Scientist: The target is the secretion system C-terminal sorting domain-containing protein from Hymenobacter, possibly just one domain of it: MELQQRSIQTEAYPNPTGRDATINFSVPRSGHVKVDVYNALGSYVTTLYDGDAKGGENNAVVLKGAQLPTGTYYYKVTSDGKTKTNRISLVK
The starting design is a 78-residue minibinder: SEEAEIAAIVAKYEKIARRYYRESGDDDRIRRRTKRRFRRRNAGLPKAVRDRYLERVVEMIFEVMNAERERAEEAEED

Predicted complex (target, then binder):
């Protein structure tokens, strides 16, 4: 028996990170996906993914922390008009 | 205490953010509107204090986004 994915699934590791964090994601339906990053004050930092993804397929992108200040970051995965967000702590 | 002040501010802006979410459902608009309102109403605070409070408000904004999506997913059952 197999559960169908009903929502965006995503996680980031390591968290906290000393430099880089890998963000994996999968989406329930094929379509356009965006992964945006915001800092602790909610300001846009960067976009890590902006392209198509096949439903059910695992994807990974990297938040590169070398040029970012120590602090809390939020990433948001957007797919099919829906979103999921998580927090990443960058501790240098 | 500062923690009590932060809790009161977060509760106030949580109500505002949830109302904005119900009006539009657009995550970027909700984040920007809530932050702009916070900055406008709290312009008299020292920047360091305002930024510490805003960080907590932003944390709540992202929690609201996740919670509202989860409720919407539960409502889509069939």
């Amino acid at each position: 028996m197999e559960l169908q994915q009903r929502s965006i699934q995503t996680e980031a590791y390591p968290n906290p990170t000393g430099r880089d964090a890998t963000i994996n994601f999968s989406v329930p339906r094929s379509g356009h996906v965006k992964v945006d990053v915001y800092n602790a004050l909610g300001s846009y930092v960067t976009t890590l993914y902006d392209g198509d993804a096949k439903g059910g397929e695992n994807n990974a992108v990297v938040l590169k922390g070398a040029q970012l200040p120590t602090g809390t970051y939020y990433y948001k995965v957007t797919s099919d008009g829906k979103t999921k967000t998580n927090r990443i702590s960058l501790v240098k | 205490s500062e923690e009590a002040e932060i809790a009161a501010i977060v509760a106030k802006y949580e109500k505002i953010a949830r109302r904005y979410y119900r009006e539009s459902g657009d995550d970027d608009r909700i984040r920007r509107r809530t932050k702009r309102r916070f900055r406008r109403r709290n312009a008299g605070l020292p920047k360091a204090v305002r930024d510490r409070y805003l960080e907590r408000v932003v944390e709540m904004i992202f929690e609201v986004m996740n919670a509202e999506r989860e409720r919407a997913e539960e409502a889509e059952e069939d």
Where do they meet?

Colleague: Binder helices 2 and 3 lie against target strands bearing Y38, Y74, K76, K82 to T85 and R87, and loops bearing R6, S7 and A40 to S43. All structures and outcomes here are computed predictions about the interface, not measurements.

Scientist: What does E55->D + R69->M + E76->K do on the binder's helix 3?

Colleague: It is predicted to be neutral. The shorter D55 nearly loses the target's A40 and L41, while M69 rests against target K82 as arginine did. K76 gives up the salt bridge to K82, but binder E73 forms one, perhaps compensating.

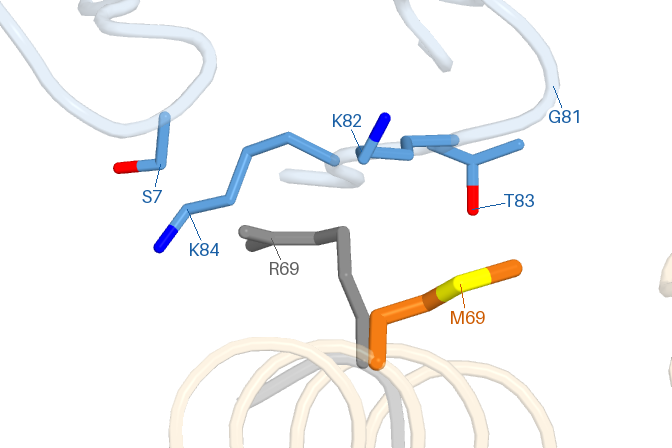
R69->M near target K82, T83 and K84, with the old side chain gray, the new one orange and target residues blue. Throughout, dashed lines are the polar contacts of just the one model drawn; the text goes by what most predictions agree on, which may be fewer bonds.

Scientist: And E55->A + R69->E + E77->Y, on the same helix?

Colleague: Predicted affinity increases, making this the running best. A55 largely withdraws from target A40 and L41, while Y77 lies against target R6, which glutamate only grazed. E69 stays beside target K82, where a negative charge plausibly suits better than a positive one. Binder D27 also trades its hydrogen bond to target T83 for a salt bridge to K76. No single change can take the credit.

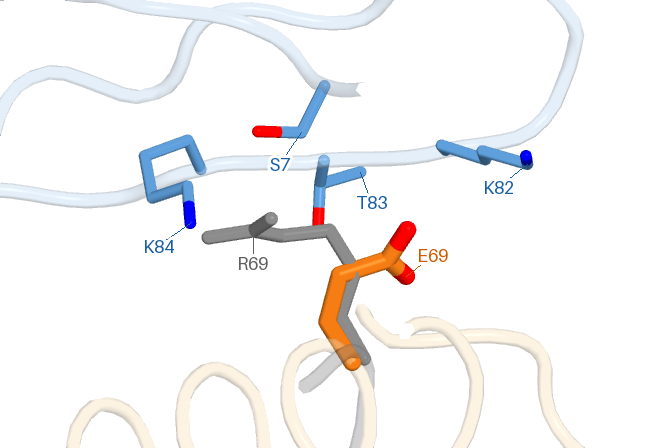
R69->E with target S7, K82, T83 and K84.

Scientist: From there, what about N66->V + Y77->E in helix 3?

Colleague: That comes out behind in the prediction. Valine still touches target T85 but cannot hydrogen bond to its backbone as asparagine does, and E77 loses most of the contact with target R6. Either loss could matter.

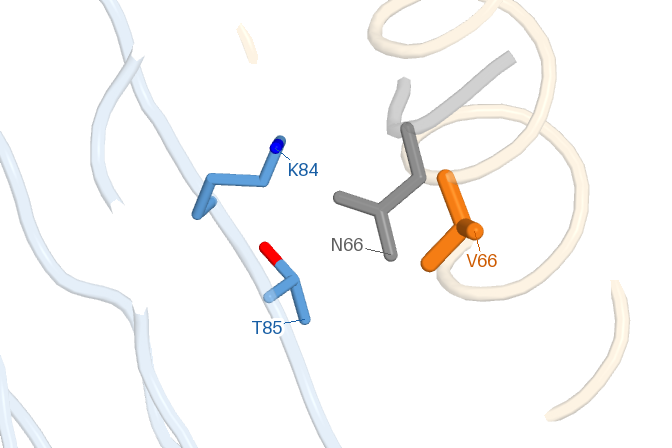
N66->V with target K84 and T85.

Scientist: D28->S in helix 2, plus D51->E + V58->Y in helix 3?

Colleague: Predicted affinity decreases sharply. S28 loses the hydrogen bond to target Y38 and the salt bridge to K76. E51 keeps contact with target L41. The bulky Y58 touches L41 and G42 but loses Y74, and binder L54 leaves L41, suggesting a disturbed fit at the loop.

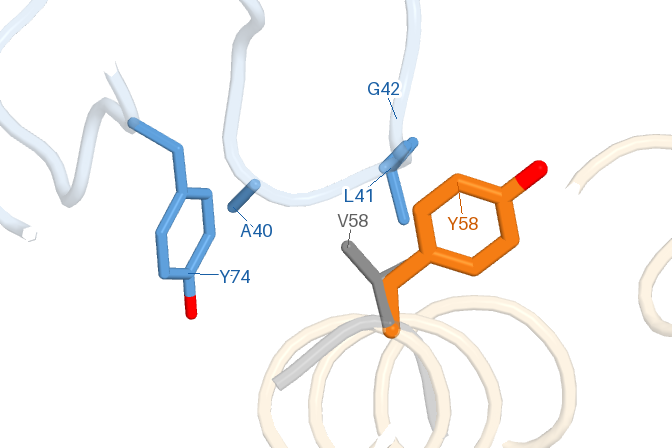
V58->Y with target A40, L41, G42 and Y74.

Scientist: How does helix 3 take A55->Y + Y77->W?

Colleague: The pair is predicted to impair binding. Y55 gains contact with target A40 and a hydrogen bond to T72, and W77 still lies against R6. These contacts don't explain the decline.

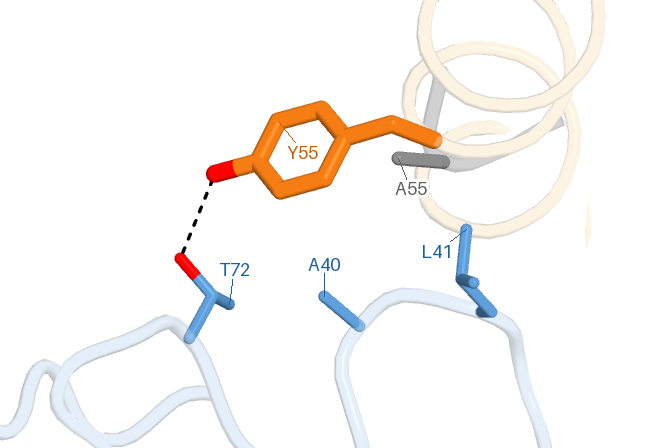
A55->Y with target A40, L41 and T72.

Scientist: Consider K35->Y on helix 2, with A55->L + E69->Q.

Colleague: This variant is predicted to be deleterious. Binder K35 hydrogen bonds to target S43 and the backbone of L41 and G42, whereas tyrosine merely touches G42. L55 adds contact with A40 and L41, and Q69 remains beside K82, uncharged. The lost bonds to the loop are a plausible cause.

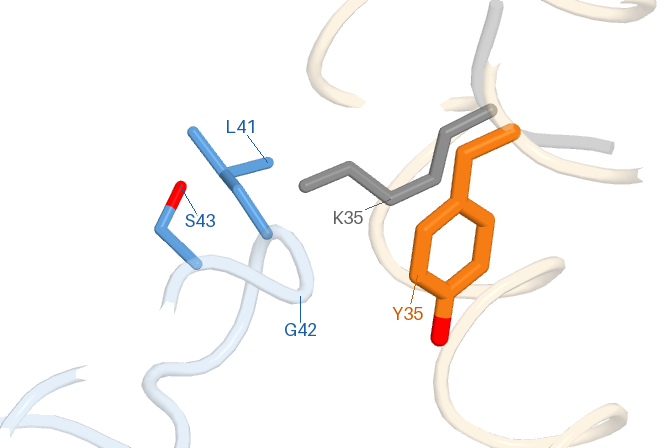
K35->Y with target L41, G42 and S43.

Scientist: What happens with D27->F in helix 2 and E59->Q in helix 3?

Colleague: Predicted affinity holds about level, so neither is kept. The salt bridges from binder D27 to target K76 and from E59 to R87 disappear. F27 lies against Y38 and K76 instead, which may offset the loss.

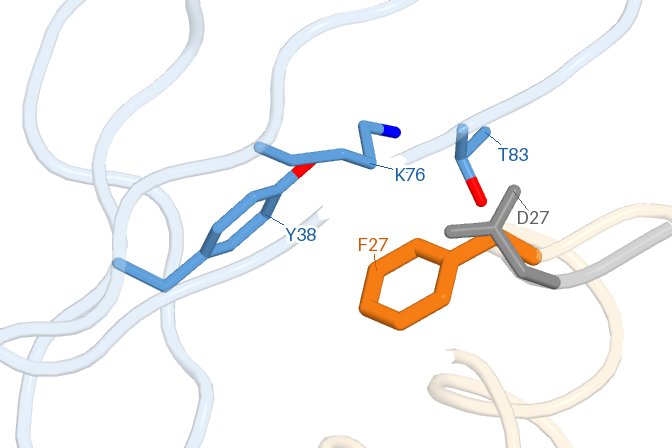
D27->F with target Y38, K76 and T83.

Scientist: And I30->V + M65->N, in helices 2 and 3 respectively?

Colleague: They are predicted to be beneficial, and both join the running best. Neither position touches the target consistently, before or after, so contacts offer no explanation. An effect on how the helices settle is conceivable.

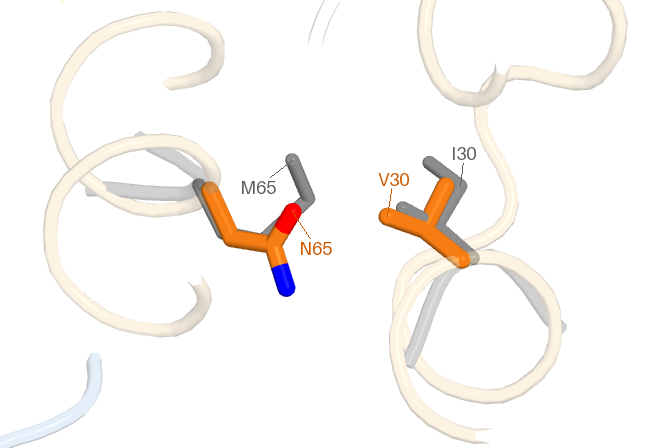
I30->V + M65->N, with no target residue near enough to draw.

Scientist: What of K35->R + V58->N, both facing the target loop around L41?

Colleague: Predicted affinity decreases. R35 keeps the hydrogen bonds to S43 and the L41 backbone but loses the one to G42. N58 bonds to the A40 backbone, yet puts a polar group beside the hydrophobic L41, which may be costly.

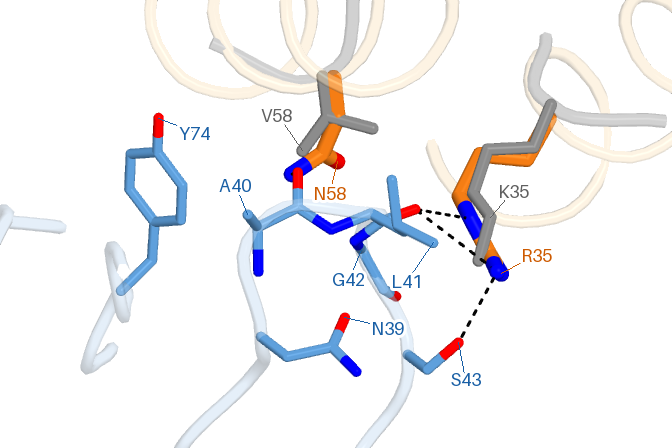
K35->R + V58->N with the target loop from N39 to S43, and Y74.

Scientist: Near the end of helix 3, what does E76->I + Y77->H do?

Colleague: It is predicted to be neutral and is not carried forward. I76 cannot form the salt bridge to target K82, while H77 stays against R6 and adds a hydrogen bond. That bridge may be dispensable, or its loss offset.

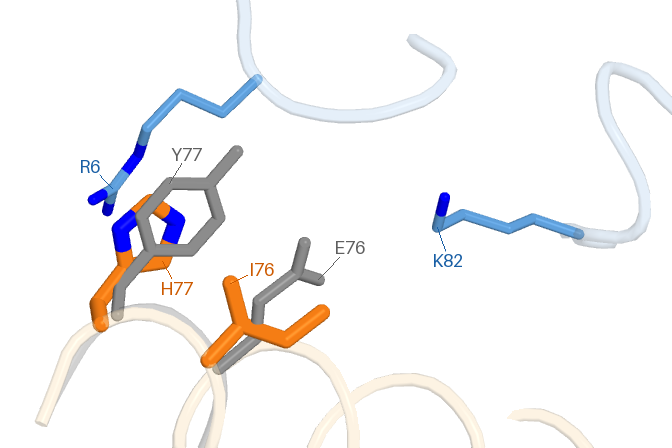
E76->I + Y77->H with target R6 and K82.

Scientist: How about K35->L + V58->L?

Colleague: This falls far behind in the prediction. L58 touches more of the target, reaching A40 and Y74, but L35 has no polar tip to bond with the loop and only brushes it. Binder D28 also loses its hydrogen bond to Y38. Hydrophobic contact seems a poor substitute for these bonds.

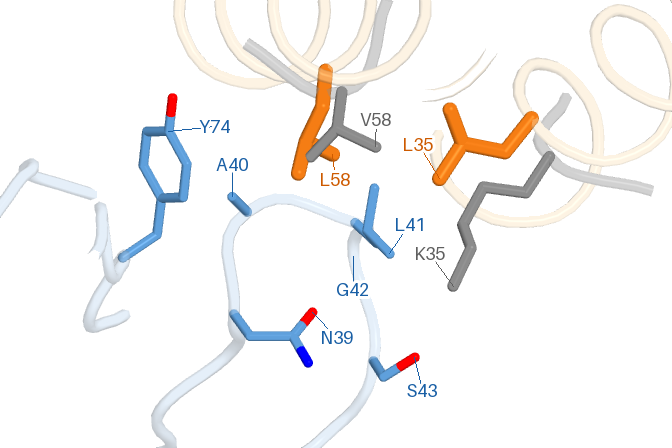
K35->L + V58->L with target N39 to S43 and Y74.

Scientist: And R31->M in helix 2, with F62->L + E69->P in helix 3?

Colleague: They are predicted to impair binding severely. M31 loses arginine's contact with target Y38 and its hydrogen bond to the G42 backbone. The smaller L62 keeps Y74 and T85 but also loses Y38. P69 leaves K82, and proline may distort the helix. Any of these could contribute.

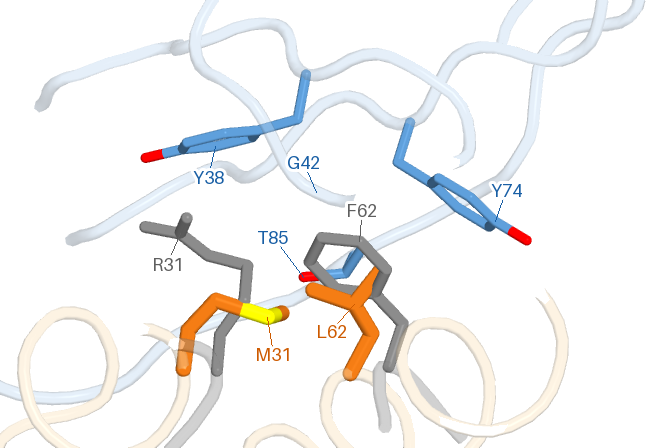
R31->M + F62->L with target Y38, G42, Y74 and T85.

Scientist: What comes of D27->K + E69->F?

Colleague: Predicted affinity drops steeply. K27 replaces the salt bridge to target K76 with a hydrogen bond to T83. F69 spreads over target I8 and K82 to K84, but binder D28 loses its bond to Y38. Removing acids and adding a lysine probably suits this positively charged surface poorly.

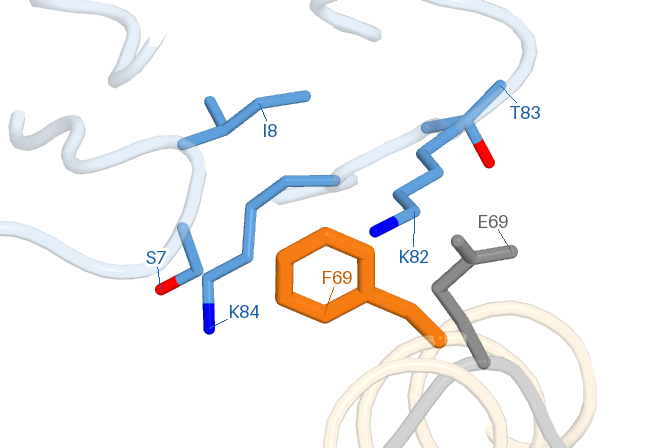
E69->F with target S7, I8, K82, T83 and K84.

Scientist: And D27->Y + D51->M + E59->V?

Colleague: That is predicted to be strongly deleterious. Y27 touches target K76 without a salt bridge, V59 loses the bridge to R87, and M51 hardly reaches L41. Losing both bridges was tolerated with D27->F + E59->Q, so the particular replacements, or the further loss of D51, may matter.

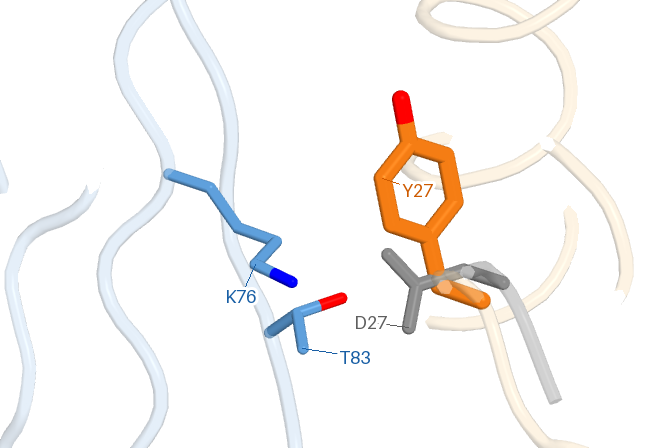
D27->Y with target K76 and T83.

Scientist: What about A4->E in helix 1, with E59->Q + Y77->A?

Colleague: The prediction is essentially unchanged, and the running best stands. Position 4 makes no lasting target contact either way. Q59 holds target R87 by a hydrogen bond instead of a salt bridge. A77 gives up most contact with R6, suggesting that the ring is not essential.

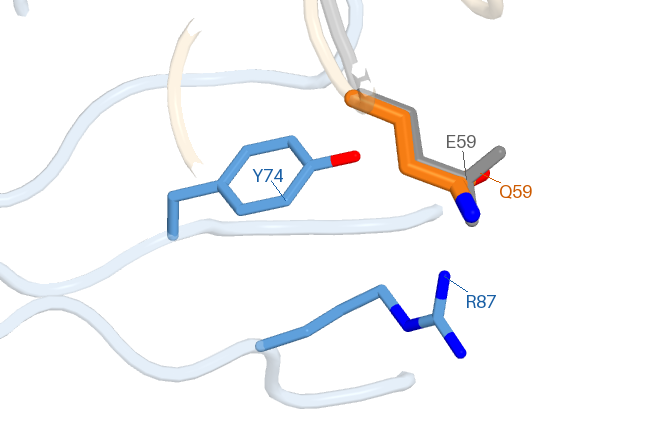
E59->Q with target Y74 and R87.

Scientist: And D27->N, with E73->R in helix 3?

Colleague: It comes out about even in the prediction and is not kept. N27 hydrogen bonds to target K76, perhaps standing in for the salt bridge. R73 rests against target S7, which glutamate only skimmed.

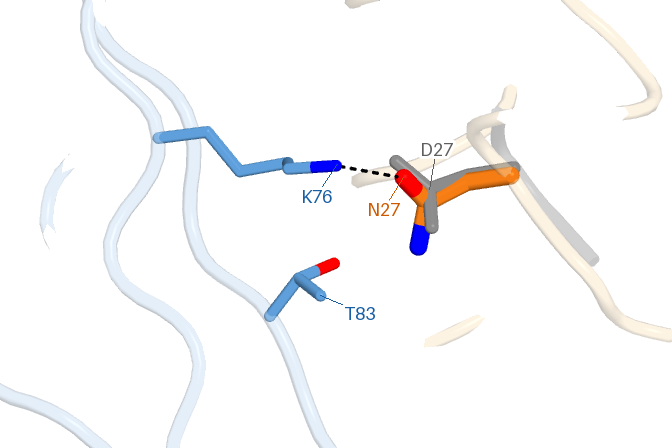
D27->N with target K76 and T83.

Scientist: Which design is best overall?

Colleague: The one carrying I30->V + E55->A + M65->N + R69->E + E77->Y, which is predicted to bind better than the start, with a confidently modelled interface: SEEAEIAAIVAKYEKIARRYYRESGDDDRVRRRTKRRFRRRNAGLPKAVRDRYLARVVEMIFEVNNAEEERAEEAEYD

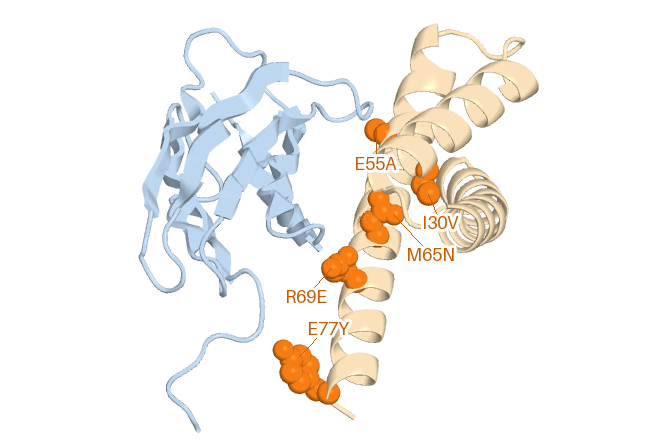
The final complex, target pale blue and binder pale orange, with side chains that differ from the start as orange spheres.

Scientist: So what does this target want from a binder?

Colleague: Changes came in groups, so each preference is an inference. On helix 2, the predictions favor acidic D28 against target Y38 and K76, with R31 and K35 donating hydrogen bonds to the loop around G42. On helix 3, they favor a compact hydrophobic V58 against L41, with D51 and L54 alongside, aromatic F62 against Y38, Y74 and T85, and N66 bonding to the T85 backbone. The best design also has a small residue at 55 and glutamate at 69, beside K82.

There is more freedom at binder position 27, where asparagine and phenylalanine are tolerated, at 59, which accepts glutamine, and at 76 and 77. The predictions argue against replacing K35, putting larger or polar side chains at 58, adding bulk at 55, or placing lysine at 27 or proline at 69.